# Fitting a nanobody to an acidic helix and strand

How do you grip a surface where negative charges sit among hydrophobic side chains and exposed backbone? Carboxylates and backbone groups need polar partners to replace the water they lose, while their greasy neighbours need close packing. That is the problem posed by a helix and a strand on our target, the YlxP-like protein from Halanaerobium.

Here is the target: MIIASCKLKLYLPGLSSLKDKRHIIKSLLQKSKNKFNVAAAELESQDYLQTAVIGVVTVGNDYRYLQSIMDKYLDFIDTFHEFSVDDYEVNISR

And here is our starting nanobody: EVQLLESGGGEVQPGGSLRLSCAASGFTFSLNIMSWYRQAPGKQREWVSTISRSGSTDYAESVKGRFTISRDNAKNTLYLQMSSLRAEDTAVYYCARRTSSKNISSEENVSVWGQGTLVTVKP

Computed backbone of the complex, before any changes:
């Protein structure tokens, strides 16, 4: 059993309310789960207007396949205009 | 801890060559976009080259055809092969880990910087 995870630290400029931020984050989480076989959640910074921390995780039996899924997920993240990625960390291990 | 450690800088004559190395640790190197930047004395730091997770490369116009970026994912090492060096290439060269393929000529998406290695091209 191999677990792949990605932790994303996001910057969301120009927001005027936490309601608007939560809408963007909810949409990201839903699209992540719709396009990829992942569990996804907001992990930290729920009270900060311009910062969000997102986690996704998936399971498989092939390291190279999971590496390709994480690569495609990072490409997908780059398609969003509502935020920039301040940092990310990918781990693939048993 | 995430670390980037550059080496290979030094003095070289015009028209000479140097190979820079950047040893990476503390992260999954193969899943990160890596870049070289440089800063000449009294100037802003400028983008030199980027290599994608898949190995696709891009270069600043000023170095295209003379510099080659490469990576060895098995050794967690980024390289910059510099040839046909000119006085204008004199700078501190920085290894950088990027968070995105967006705006590759900007520093906006750099998450980690190395300490830099000095390259001096002398007359």
């Amino acid at each position: 059993m191999i677990i792949a995870s990605c932790k994303l630290k996001l910057y969301l400029p120009g927001l005027s309310s936490l309601k608007d931020k939560r809408h963007i984050i909810k949409s990201l989480l839903q699209k992540s789960k719709n396009k990829f076989n992942v569990a996804a959640a907001e992990l930290e910074s729920q009270d900060y207007l311009q910062t969000a921390v997102i986690g996704v995780v998936t399971v498989g039996n092939d390291y190279r396949y999971l590496q390709s899924i994480m690569d495609k997920y990072l490409d997908f993240i780059d398609t969003f205009h509502e935020f920039s990625v301040d940092d990310y960390e990918v781990n693939i291990s048993r | 801890e995430v670390q980037l450690l550059e080496s290979g800088g030094g003095e070289v004559q015009p028209g000479g060559s140097l190979r820079l190395s950047c040893a990476a640790s503390g992260f999954t190197f193969s899943l990160n976009i890596m870049s070289w930047y440089r800063q000449a004395p009294g100037k802003q730091r400028e983008w030199v080259s980027t290599i994608s997770r898949s190995g696709s490369t891009d270069y600043a116009e000023s170095v295209k055809g003379r510099f080659t970026i490469s990576r060895d994912n098995a050794k967690n090492t980024l390289y910059l092969q510099m040839s046909s060096l000119r006085a204008e290439d004199t700078a501190v060269y920085y290894c950088a880990r990027r968070t995105s393929s967006k705006n590759i000529s900007s520093e906006e998406n750099v998450s980690v910087w190395g300490q830099g290695t000095l390259v001096t091209v002398k007359p």

Residues are numbered sequentially along each chain, without an antibody scheme. Every structure is computed, and every effect comes from comparing predicted interfaces, so nothing here is measured.

At the start, the binder's CDR1 loop spans both elements, with Ser30 hydrogen bonding to target Gln67 and Leu31 resting against target Gln67, Asp71 and Val90. In CDR2, Arg53 faces the helix. In CDR3, Arg97 forms a salt bridge with target Asp87, Thr99 lies along the strand, and residues 100 to 102 gather around target Asp78.

Each round makes one mutation in the best binder so far, which we call the parent sequence.

## CDR3 around target Asp78 and the strand

We begin with Ser100Arg, which ranks lower than the parent sequence. Serine hydrogen bonds to target Asp78. Arginine makes a salt bridge there, bonds to the backbone of target Asp78, Phe80 and Phe83, and lies against Ser84 and Val85. But binder Ser101 loses its hydrogen bonds to Asp78, and binder Lys102 its packing there. The long side chain seems to gain contacts at its neighbours' expense.

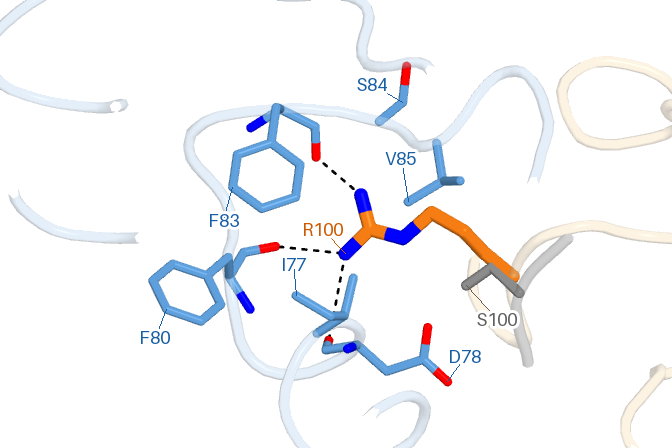
Ser100Arg near target Asp78, Phe80 and Phe83, with the old side chain in gray, the new one in orange and target residues in blue. These views use one predicted model apiece and draw its polar contacts as dashes; the text counts only contacts that most of the models share.

Round 2, Ser100Lys, brings a large predicted loss. Where serine had its bond to target Asp78, we now have no reliable placement of the binder to inspect. A positive charge near an aspartate is apparently not enough.

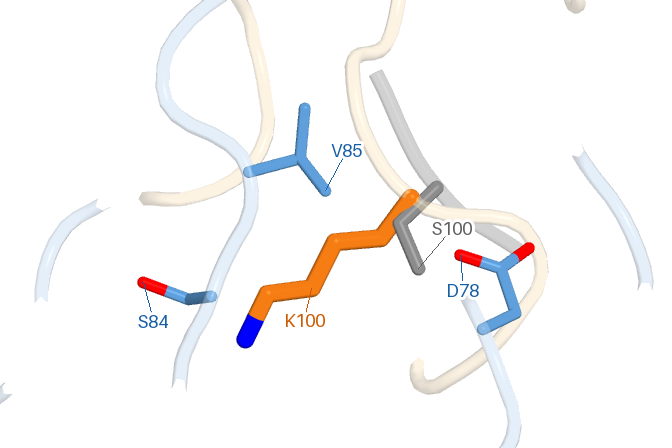
Ser100Lys laid onto the parent sequence's pose, beside target Asp78, Ser84 and Val85.

In round 3, Lys102His ranks far lower. The lysine rests against target Asp78 and hydrogen bonds to the backbone of Asp78 and Phe80. Histidine is shorter and mostly neutral, so it may not reach those groups, although the variant's pose is too uncertain to tell.

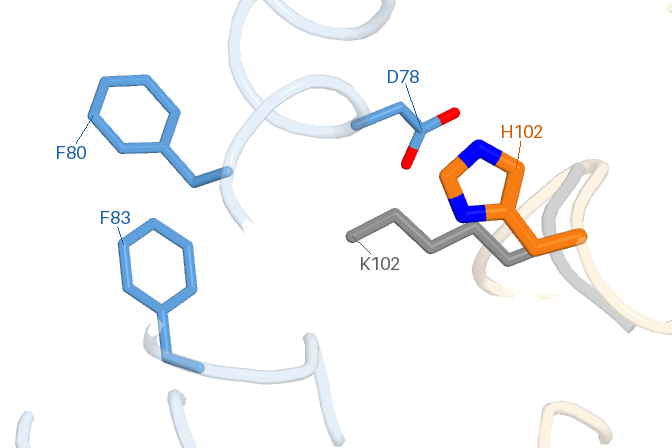
Lys102His with target Asp78, Phe80 and Phe83.

Next, Thr99Phe is predicted to impair binding severely. Threonine bonds to the backbone of target Val85 and fits against Val85, Asp87 and Tyr88. No dependable complex emerges with phenylalanine, which lacks the hydroxyl and may be too bulky.

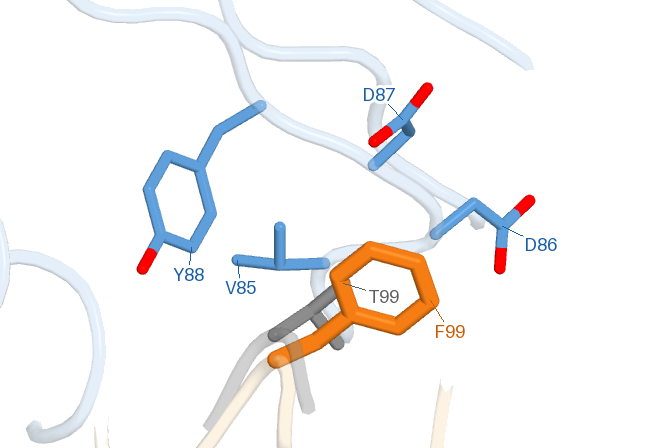
Thr99Phe beside the target strand from Val85 to Tyr88.

## CDR2 on the helix, and the flank of CDR3

Round 5 gives us Arg53Tyr, and it ranks far lower. Arginine forms salt bridges with target Asp71 and Asp75 while packing against Asp71 and Leu74. The tyrosine variant cannot be placed with confidence, but we know a neutral ring cannot supply those charge pairs.

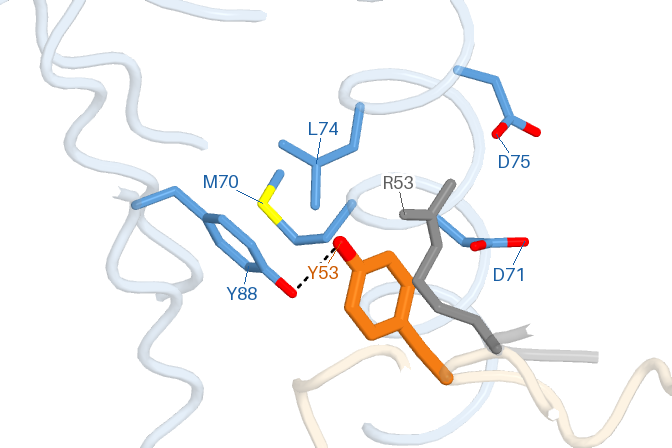
Arg53Tyr with target Asp71, Leu74 and Asp75.

Arg53Pro, in round 6, is predicted to be very damaging, again without a trustworthy pose. Proline offers no charge to the target's aspartates, and its constrained backbone might also distort CDR2.

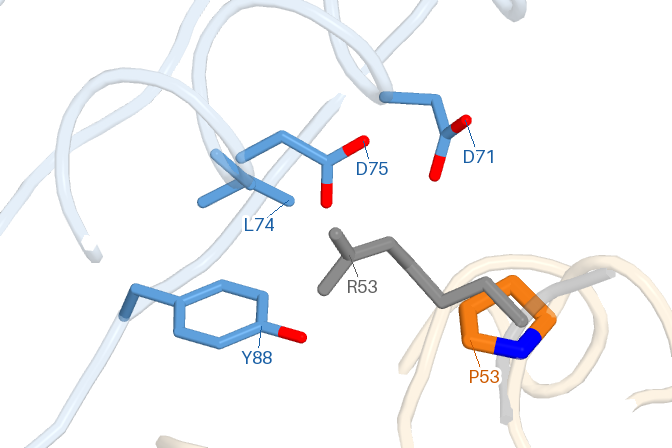
Arg53Pro laid onto the parent sequence's pose, near target Asp71, Leu74 and Asp75.

Round 7 moves to CDR3 with Asn109Gln, which is predicted to be tolerated. Both amides only graze target Ser84 and Val85, so an extra methylene plausibly changes little. With the ranking about level, we keep asparagine.

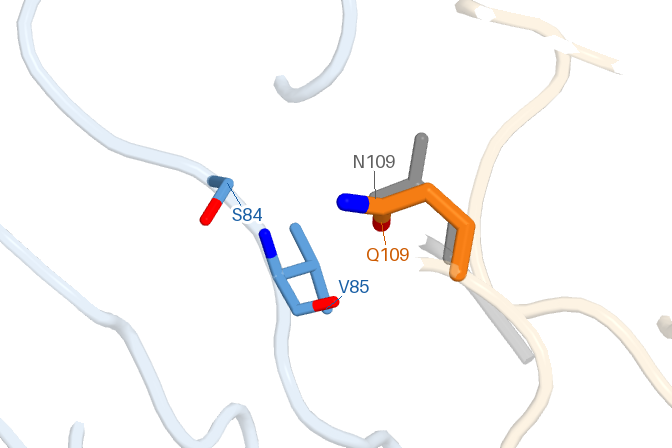
Asn109Gln next to target Ser84 and Val85.

With Arg53Leu, round 8 yields a predicted loss. Leucine packs against target Asp71, Leu74 and Val90, and its backbone bonds to Asp71, but both salt bridges disappear. CDR1 contacts shift too: binder Thr28 loses its bond to target Val90, and binder Leu31 trades target Asp71 for Asn91 and Ile92. All three neutral replacements rank below arginine, suggesting that its charge matters.

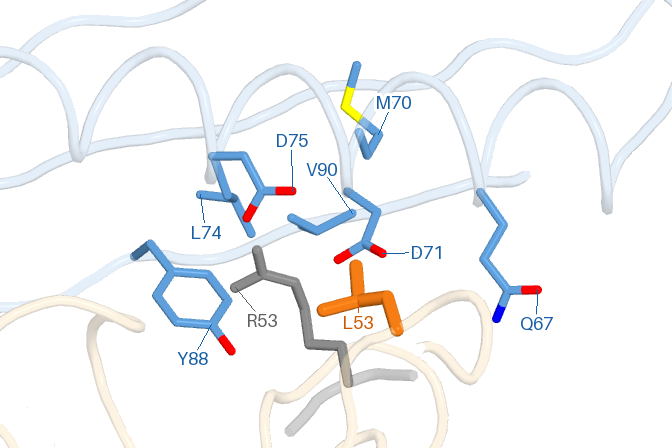
Arg53Leu among target Asp71, Leu74, Asp75 and Val90.

## CDR3 from the helix end to the strand

In round 9, Ser101Pro ranks lower. Serine hydrogen bonds to target Asp78 through both its backbone and its side chain. Proline, with neither an amide hydrogen nor a hydroxyl, simply leans on that aspartate, and binder Ser100 loses its bond there as well.

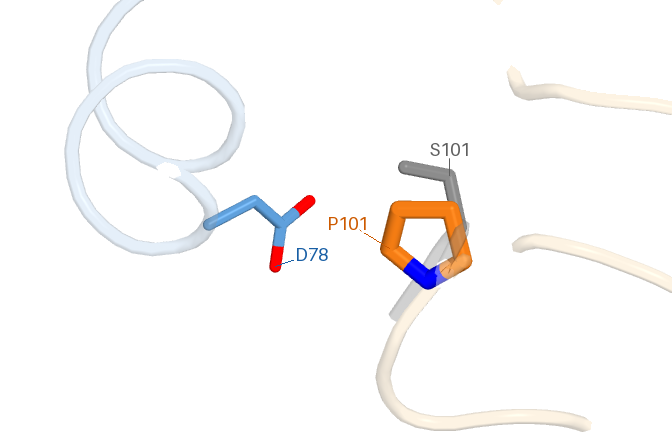
Ser101Pro beside target Asp78.

In round 10, Ser101Ala is predicted to improve binding, and it joins the parent sequence. Alanine gives up the side-chain bond to target Asp78 but keeps the backbone one. Set beside proline, this suggests that the hydroxyl is dispensable while an ordinary backbone is useful. The contacts do not explain why alanine actually beats serine.

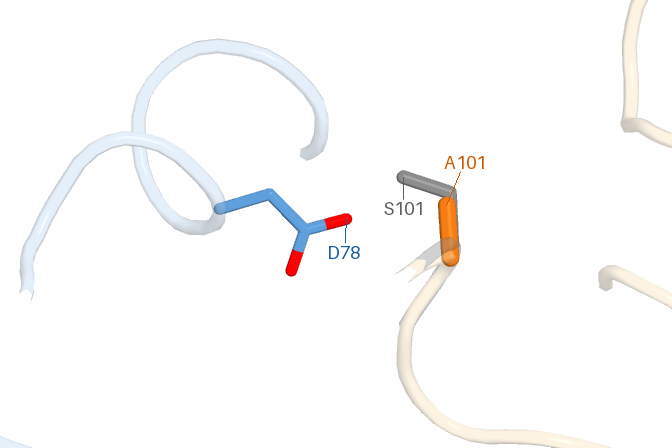
Ser101Ala beside target Asp78.

Thr99Val follows, and ranks lower than this new parent sequence. Valine has nearly threonine's shape and keeps the packing along target Val85 to Tyr88, but cannot hydrogen bond to the Val85 backbone. That missing bond is the likely cost, even though binder Arg97 gains one to the backbone of target Tyr88.

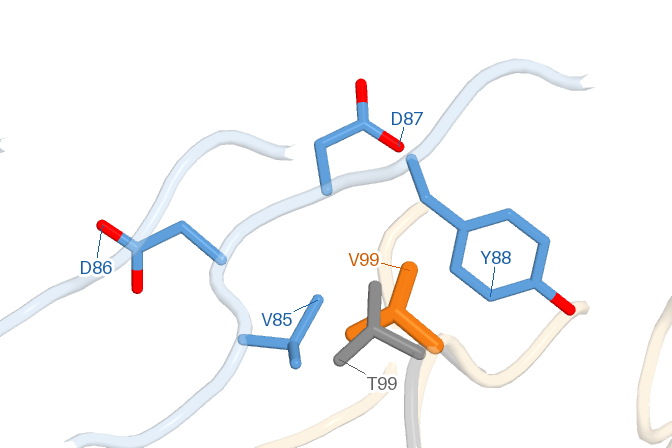
Thr99Val along target Val85, Asp86, Asp87 and Tyr88.

Round 12, Ser100His, produces a large predicted loss. A ring replaces the small hydroxyl that bonds to target Asp78, and the binder's position becomes uncertain. Taken with arginine and lysine, histidine suggests that this position copes poorly with larger side chains.

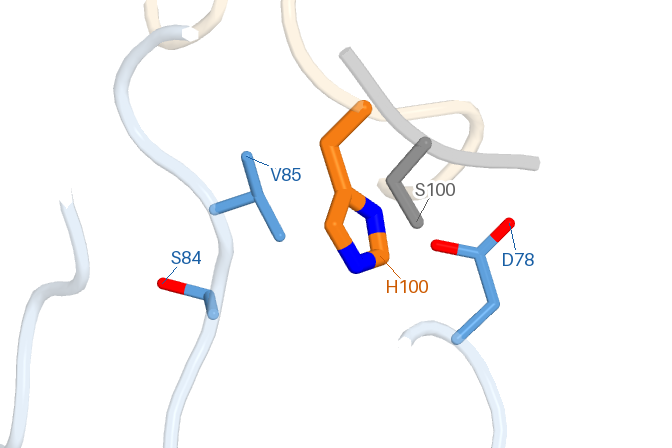
Ser100His near target Asp78, Ser84 and Val85.

Ser111Arg, in round 13, ranks far lower. Serine only brushes target Asp86 and Asp87, whereas arginine forms a salt bridge with Asp86 and bonds to its backbone. Binder Leu31 and Arg97 also gain contacts, while binder Thr99 loses its packing on target Val85. That disturbance may contribute, but the contacts hardly account for so large a drop.

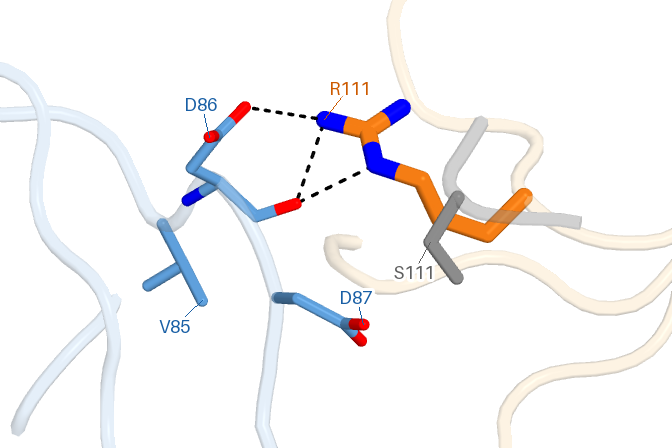
Ser111Arg with target Val85, Asp86 and Asp87.

## CDR1 and CDR3 along the strand

Round 14 brings Thr28Ile, a predicted gain that we carry forward alongside Ser101Ala. Threonine hydrogen bonds to the backbone of target Val90. Isoleucine gives that up and lies against target Val90, Asn91 and Ile92. This end of the strand is fairly hydrophobic, and covering it seems to be worth more than the polar bond.

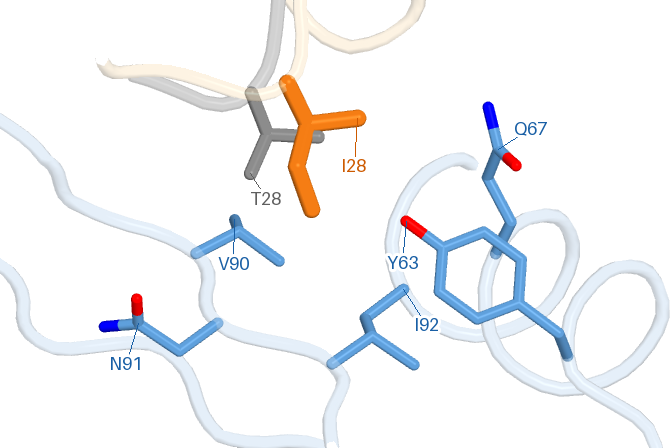
Thr28Ile near target Val90, Asn91 and Ile92.

In round 15, Asn109Asp is predicted to impair binding sharply. Either residue makes only glancing contact with the target strand. Yet binder Ser100, Ala101 and Lys102 all lose hydrogen bonds to target Asp78, which now pairs with binder Arg53. Since neutral glutamine is tolerated here, we can suspect that the acidic surface repels the new charge and displaces CDR3.

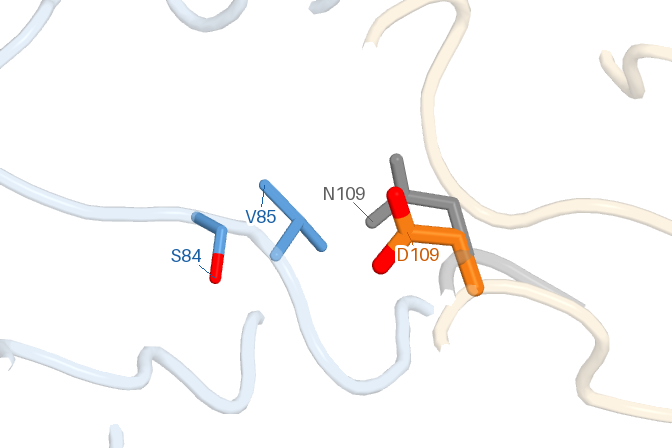
Asn109Asp next to target Ser84 and Val85.

Thr99Val returns in round 16, now with Ile28 in the binder, and ranks far lower. Again the bond to the target Val85 backbone goes, and binder Arg97 gains one to target Tyr88. This time the packing on target Asp86 is also lost, as is binder Ala101's bond to target Asp78. The hydroxyl may help hold the wider loop in place.

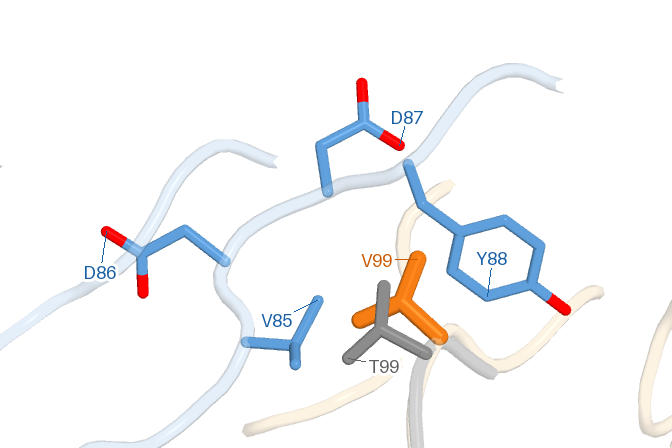
Thr99Val beside the target strand from Val85 to Tyr88.

Ile28Leu, in round 17, leaves the ranking essentially unchanged, so isoleucine stays. Leucine still covers target Val90 and Ile92, though no longer Asn91. Those two hydrophobic partners appear to matter more than where the side chain branches.

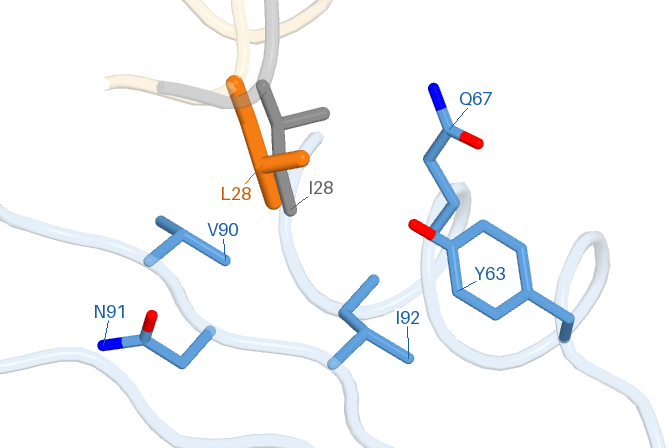
Ile28Leu near target Val90, Asn91 and Ile92.

Round 18 tries Thr99Tyr, which is predicted to be highly damaging. In place of threonine's close fit and its bond to target Val85, we get no credible pose. Tyrosine has a hydroxyl, but at the far end of a ring, and as with phenylalanine, bulk is a plausible problem.

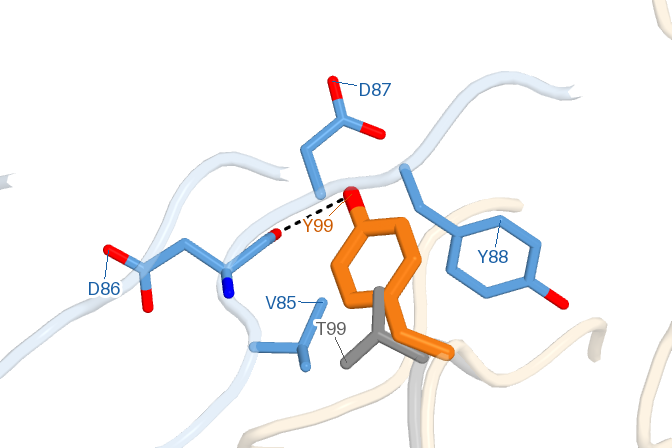
Thr99Tyr with target Val85, Asp86, Asp87 and Tyr88.

In round 19, Asn32Tyr ranks higher and is kept. In the parent sequence, asparagine packs against target Tyr88 and hydrogen bonds to it. Tyrosine retains the packing and bonds to that residue's backbone instead. Its ring may provide a broader, more rigid surface while carrying the hydroxyl to the strand.

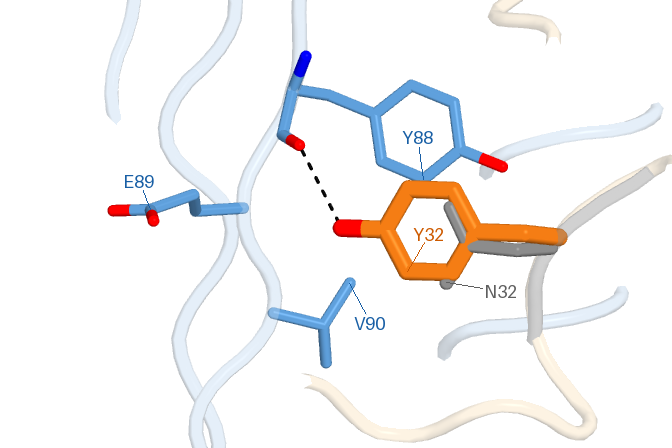
Asn32Tyr beside target Tyr88, Glu89 and Val90.

## The interface as a whole

The best design is Thr28Ile + Asn32Tyr + Ser101Ala. It ranks far higher than the starting nanobody, and its interface is predicted with confidence.

Here is its sequence: EVQLLESGGGEVQPGGSLRLSCAASGFIFSLYIMSWYRQAPGKQREWVSTISRSGSTDYAESVKGRFTISRDNAKNTLYLQMSSLRAEDTAVYYCARRTSAKNISSEENVSVWGQGTLVTVKP

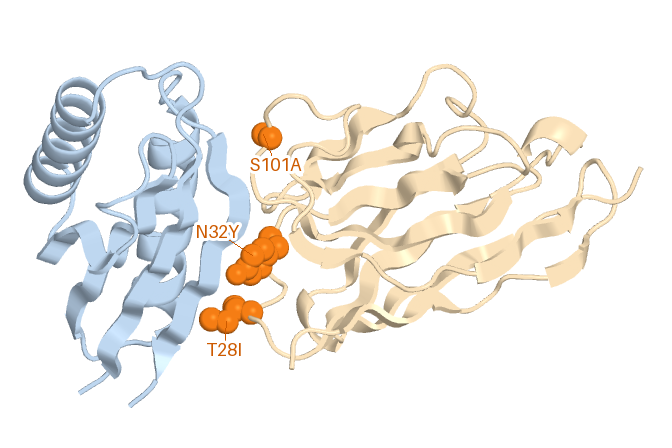
The whole final complex, with the target in pale blue, the binder in pale orange and the side chains of Thr28Ile + Asn32Tyr + Ser101Ala as orange spheres.

So what does this target want? In the binder's CDR1, the predictions favor isoleucine or leucine at 28 over target Val90 and Ile92, and tyrosine at 32 against target Tyr88. On the helix, they favor binder Arg53, pairing with target Asp71 and Asp75. Binder Ser30, Leu31 and Arg97 also carry contacts, although no round tests replacing them.

In CDR3, they favor a precise fit: Thr99, compact and with a hydroxyl for the target Val85 backbone; a small Ser100 for target Asp78; and Lys102 reaching the backbone of target Asp78 and Phe80. Alanine is preferred at 101, even though it makes no notable target contact in the final model.

The predictions argue against rings at binder positions 99 and 102, large side chains at 100, proline at 101, a neutral residue at 53 and an acid at 109. And however acidic this surface looks, be wary of simply adding positive charge: arginine at 100 or 111 makes a new salt bridge in the model, and the design still ranks lower.